The target was the 8-oxo-dGTP pyrophosphatase MutT, a NUDIX family protein from Rhizobium.

Target sequence: MLQDRSQPEAPAGVDDVHQAGAVCLRRDRKGQIRVLLVGSRRSGRWGLPKGHIEPGENSRTAAQREAFEEAGVTGVVSEEVFGTFTYFKDGSRNRYRVKVHLLEALSVAESFPEKSVRKTRWFSMKGAIREAAQPGLQKLLQKLL

Starting antibody Fv, with the heavy chain (HC) and light chain (LC) each numbered sequentially: VH: QVQLQESGPGLVKPSETLSLTCTVSGFSLVVSKAHWVRQAPGKGLEWLGVIKYLGLTTYNTPFTSRLTISVDTSKNQFSLKLSSVTAADTAVYYCARERSKYLDHWGQGTLVTVSS VL: EIVLTQSPDFQSVTPKEKVTITCRASQSVGSNLHWYQQKPDQSPKLLIKHASTLQSGIPSRFSGSGSGTDFTLTINSLEAEDAATYYCQQGYSELFTFGQGTKLEIK

All structures and binding outcomes here were predictions, with no experimental measurements behind them.

Round 1 made HC S28→G + L54→N, in CDR-H1 and CDR-H2. Against its parent, the starting design, the variant was predicted to bind far more weakly. HC S28 had rested against target V76 and hydrogen-bonded to target E104, while HC L54 had touched the hydrophobic target residues I33 and L144. The variant could not be placed reliably on the target. Losing the hydroxyl, putting a polar amide beside nonpolar side chains, or both could have been responsible.

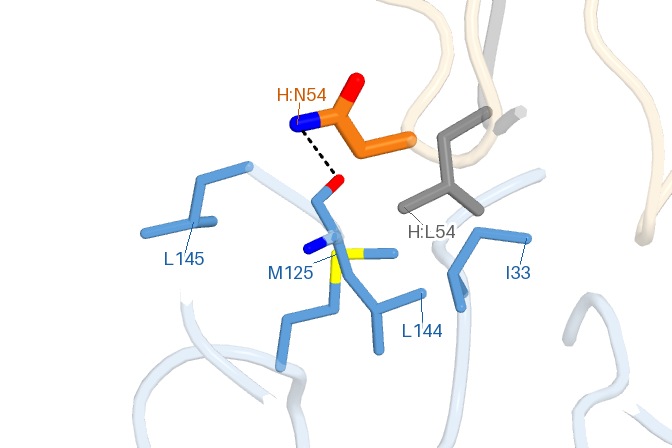
HC L54→N is shown with target I33, M125, L144 and L145, with the old side chain gray, the new one orange and the target residues blue. Dashes in these pictures mark polar contacts in a single prediction; the discussion ignores those that don't recur across predictions.

Round 2 tried HC R99→K + S100→R in CDR-H3, a pair expected to compromise binding. HC R99 had formed salt bridges with target loop residues E79 and E80, and HC S100 had hydrogen-bonded to E80 through both backbone and side chain. No dependable bound structure emerged. Extra positive charge beside an acidic loop was evidently not enough, perhaps because side-chain geometry also mattered.

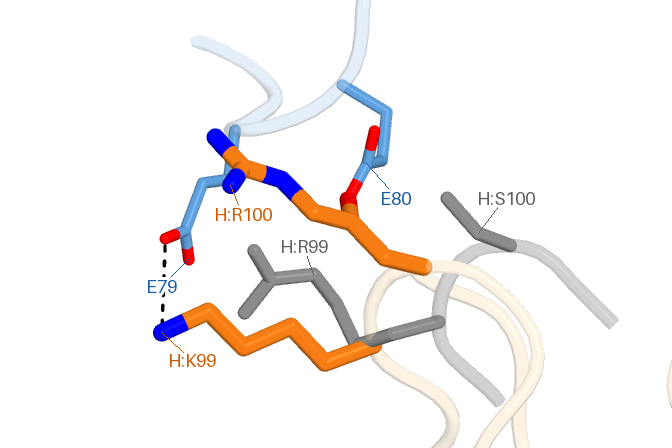
HC R99→K + S100→R is shown with target E79 and E80.

Round 3 tested HC S28→D alone. According to the prediction, the variant bound worse than the parent. Its binding mode was uncertain, but aspartate would have put a negative charge where serine had hydrogen-bonded to target E104, making repulsion a plausible cause.

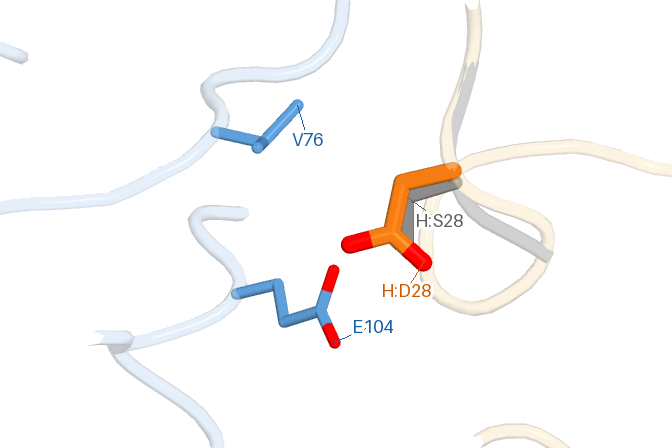
HC S28→D is laid onto the parent's pose, beside target V76 and E104.

Round 4 introduced HC V30→F in CDR-H1. Compared with the parent, the variant was computed to bind more tightly. Valine had reached only target E104, whereas phenylalanine also lay against target strand residues L25, R26, R27 and I33. The ring probably covered nonpolar surface that valine had left open, including the hydrocarbon portions of charged residues. This variant became the parent.

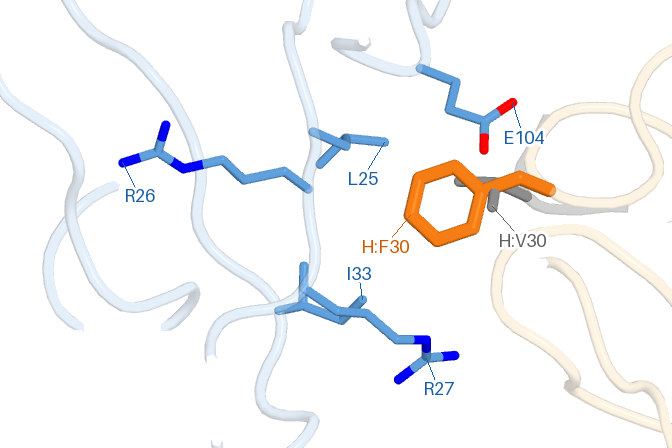
HC V30→F is shown with target L25, R26, R27, I33 and E104.

Round 5 combined HC F30→W + S100→L, and binding was expected to be severely compromised. Tryptophan touched the same target residues as phenylalanine, so its bulk brought no new partners. Leucine stayed against target E80 but lost serine's hydrogen bonds to it. That loss was the more visible defect, although a poor fit of the larger ring could not be excluded.

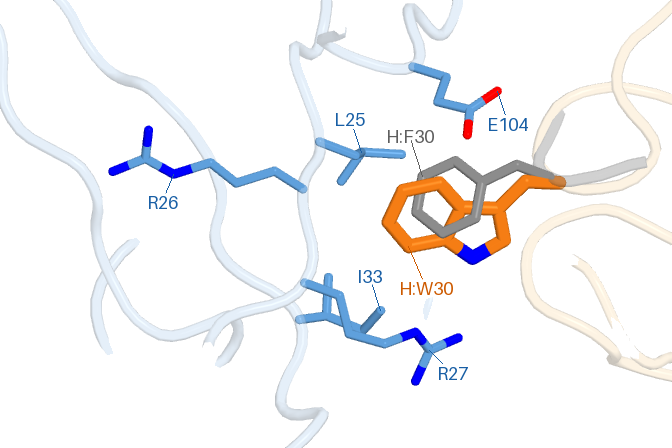
HC F30→W is shown with target L25, R26, R27, I33 and E104.

Round 6 paired HC V31→L + S100→K, in CDR-H1 and CDR-H3. The prediction had this variant binding worse than the parent. Leucine kept valine's contacts with target S78, L102 and E104 and added V76, while lysine touched target E80 without serine's hydrogen bonds. Elsewhere, HC L54 reached target M125, but HC S28 left target V76 and HC R97 lost its salt bridge to target E79. The polar losses may have outweighed the added packing.

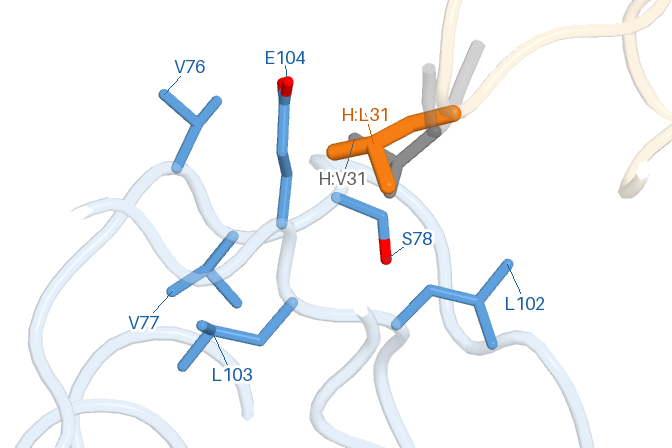
HC V31→L is shown with target V76, V77, S78, L102, L103 and E104.

Round 7 made HC F30→L. Relative to the parent, predicted binding was weaker. Leucine retained target L25 and E104 but gave up R26, R27 and I33, and a new hydrogen bond from framework residue HC T73 to target R27 did not compensate. The site seemed to need the ring's reach as well as its hydrophobicity.

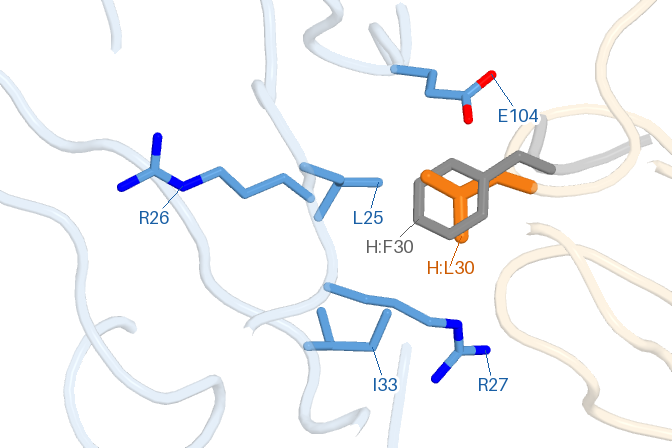
HC F30→L is shown with target L25, R26, R27, I33 and E104.

Round 8 tried HC F30→R + S100→V, which was expected to impair binding greatly. No reliable complex was obtained. Arginine would have replaced the ring with a positive charge near target R26 and R27, and valine lacked the hydroxyl that had bonded to target E80. Either could have contributed.

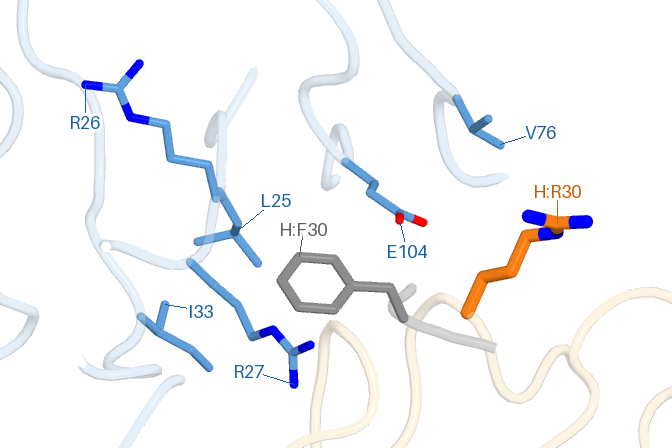
HC F30→R is shown with target L25, R26, R27, I33, V76 and E104.

Round 9 tested HC R99→L in CDR-H3. By the prediction, the variant bound better than the parent. In that parent, arginine had bridged only to target E79. Leucine gave up the salt bridge and settled against both E79 and E80, while HC S100 kept only its backbone hydrogen bond to target E80. Exposed salt bridges often contribute little because water competes for the charges, so covering the glutamates' carbon stems may have been worth more. The mutation was carried forward with HC F30.

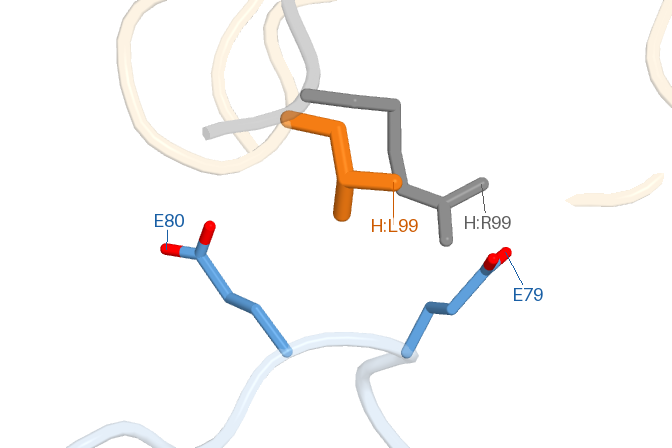
HC R99→L is shown with target E79 and E80.

Round 10 made HC F30→R + L99→R. Set against the parent, the variant was modelled as a far weaker binder. It removed the ring from the target strands and the leucine from target E79 and E80, and its own contacts could not be established. Since it undid both earlier gains, the drop could not be assigned to arginine at HC 30 alone.

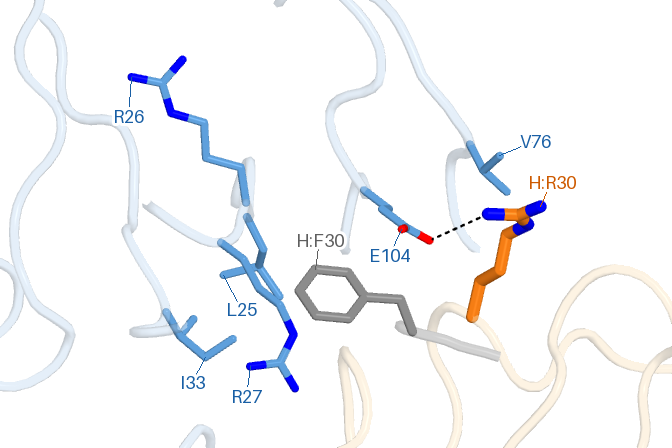
HC F30→R is shown among target L25, R26, R27, I33, V76 and E104.

Round 11 isolated HC S100→K, and binding was predicted to suffer. Both serine and lysine made the backbone hydrogen bond to target E80, so the contacts did not explain the decline. Despite its complementary charge, lysine formed no salt bridge there.

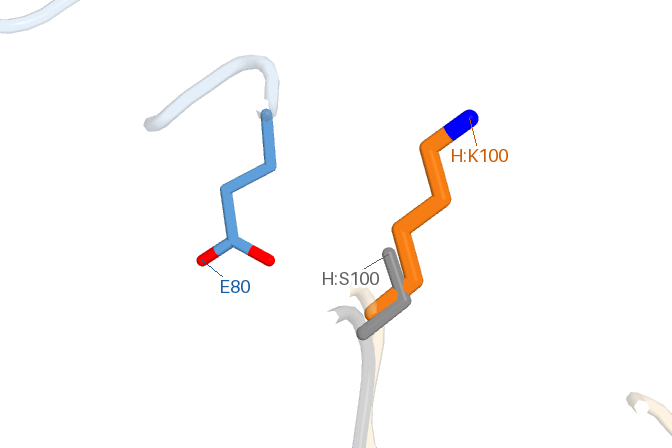
HC S100→K is shown with target E80.

Round 12 introduced HC F30→I. According to the computation, the variant bound far worse than the parent. Isoleucine kept only target E104, losing L25, R26, R27 and I33, although HC V31 gained target L103. Like the original valine, isoleucine branches close to the backbone, and it apparently could not extend across the patch.

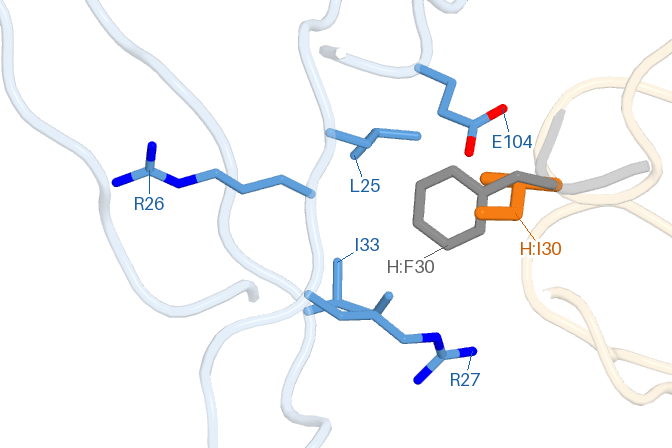
HC F30→I is shown with target L25, R26, R27, I33 and E104.

Round 13 combined HC S28→V + V31→F in CDR-H1. Versus the parent, predicted binding was much weaker, and no trustworthy placement was found. Valine could not have supplied serine's hydrogen bond to target E104, and phenylalanine may have been too large for the space that HC V31 occupied against target S78, L102 and E104. The two effects were not separable.

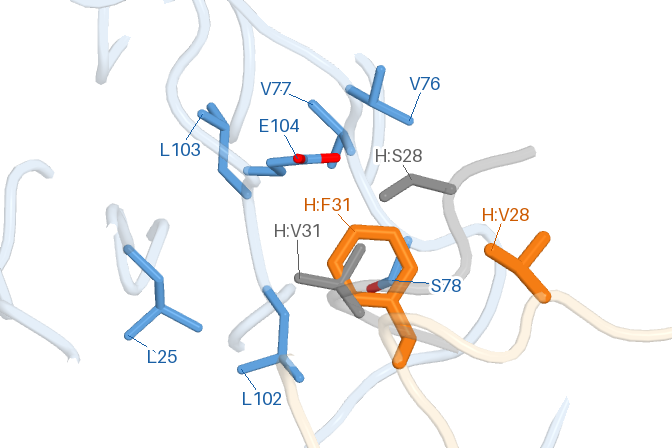
HC S28→V + V31→F is shown with target L25, V76, V77, S78, L102, L103 and E104.

Round 14 tried HC F30→Y, which was predicted to compromise binding severely. Tyrosine kept all of phenylalanine's partners and added a hydrogen bond to the backbone of target R26, while HC V31 gained target L103. These contacts did not account for the result. One possibility was that stripping water from the hydroxyl cost more than the new bond returned.

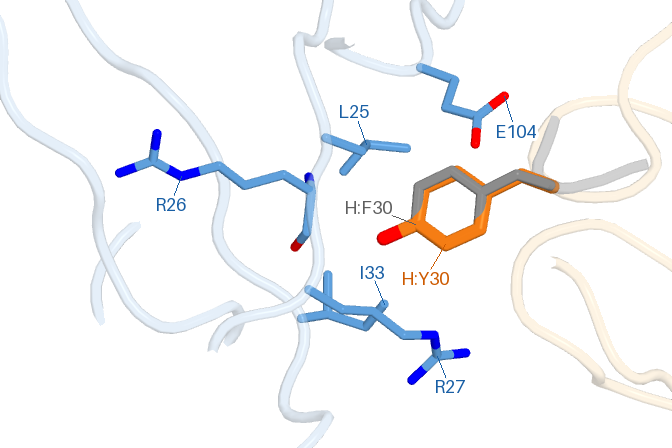
HC F30→Y is shown with target L25, R26, R27, I33 and E104.

Round 15 paired HC L56→R + S100→Q, in CDR-H2 and CDR-H3. The prediction had the variant binding better than the parent. HC L56 had made no lasting contact, but arginine reached the target's C-terminal end, lying against L145 and hydrogen-bonding to the backbone of K143 and L145. Its long side chain and hydrogen-bond donors suited the free carbonyls typical of a helix end. Glutamine simply preserved the backbone bond to target E80. Arginine looked the likelier contributor, but neither mutation was tested alone, and both entered the parent.

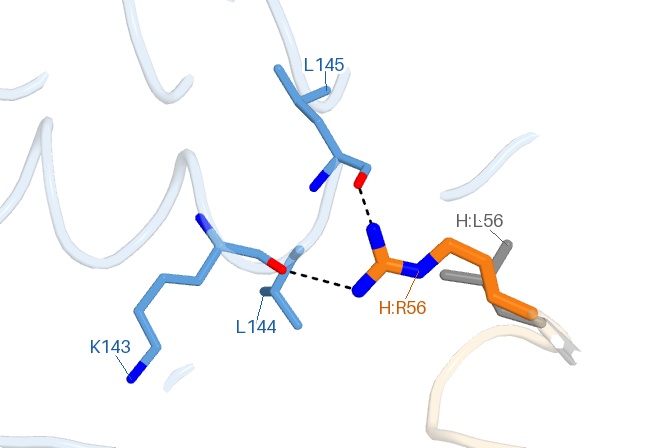
HC L56→R is shown with target K143, L144 and L145.

Round 16 made HC S28→K + R97→Y, in CDR-H1 and CDR-H3. Next to the parent, the variant was computed to bind more weakly. Lysine stayed against target V76 but lost the hydrogen bond to E104, and tyrosine only grazed target E79, where arginine had formed a salt bridge. HC L99 also lost contact with target E80. A new salt bridge from HC K33 to that glutamate apparently fell short of replacing these interactions.

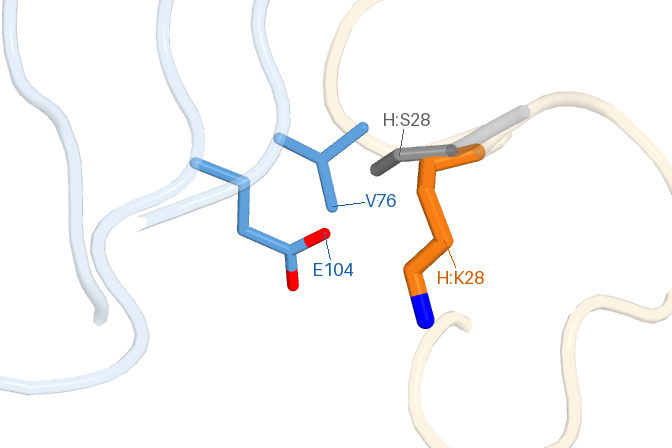
HC S28→K is shown with target V76 and E104.

Round 17 tested HC V31→I + S32→G in CDR-H1, and binding was expected to improve. Isoleucine kept target S78, L102 and E104 and added the strand residues V76, V77 and L103, plausibly filling spare room while preserving valine's branched shape. HC 32 had no persistent contact before or after, though glycine may have let the loop adjust, and HC K33 gained a salt bridge to target E80. The credit could not be divided, and both mutations were kept.

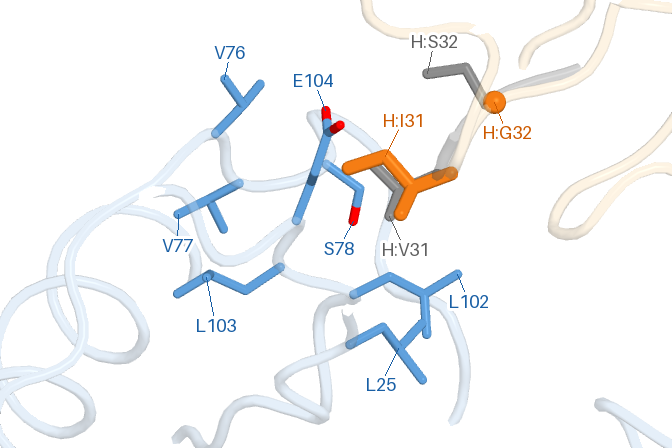
HC V31→I + S32→G is shown with target L25, V76, V77, S78, L102, L103 and E104.

The best design overall came from that round: VH: QVQLQESGPGLVKPSETLSLTCTVSGFSLFIGKAHWVRQAPGKGLEWLGVIKYLGRTTYNTPFTSRLTISVDTSKNQFSLKLSSVTAADTAVYYCARELQKYLDHWGQGTLVTVSS VL: EIVLTQSPDFQSVTPKEKVTITCRASQSVGSNLHWYQQKPDQSPKLLIKHASTLQSGIPSRFSGSGSGTDFTLTINSLEAEDAATYYCQQGYSELFTFGQGTKLEIK

It carried HC V30→F + V31→I + S32→G + L56→R + R99→L + S100→Q, with the LC unchanged. It was predicted to bind far better than the starting design, through a confidently modelled interface.

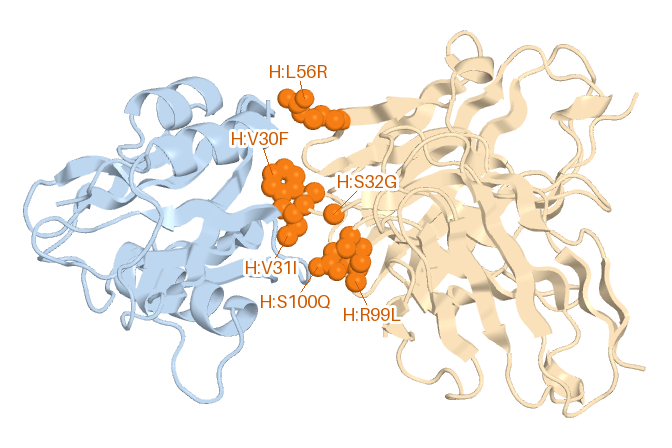
The whole final complex is shown with the target pale blue, the binder pale orange and the side chains that differ from the start as orange spheres.

The predictions favored a binder that covered the target's strands with closely fitted hydrophobic side chains, all supplied here by the HC. At HC 30 they preferred phenylalanine, spanning target L25, R26, R27, I33 and E104. At HC 31 they favored isoleucine, tested together with glycine at HC 32. HC Y53, which was never varied, and HC L54 extended the nonpolar surface over target I33, F82, L102 and L144.

Around that core, the favored design used serine at HC 28 to hydrogen-bond to target E104 and arginine at HC 56 to reach the backbone of target L144 and L145. It held the acidic target loop through salt bridges from HC R97 to E79 and HC K33 to E80, leucine packing from HC 99, and a backbone hydrogen bond from a neutral polar residue at HC 100.

The predictions argued against aliphatic residues or tyrosine at HC 30, aspartate at HC 28 and lysine at HC 100. Less certainly, because the mutations came in pairs, they also disfavored tryptophan or arginine at HC 30, leucine or phenylalanine at HC 31, arginine or hydrophobic residues at HC 100, and the other replacements tried for HC S28, L54 and R97. On this surface, neither an opposite charge nor an extra contact was enough by itself to ensure better predicted binding.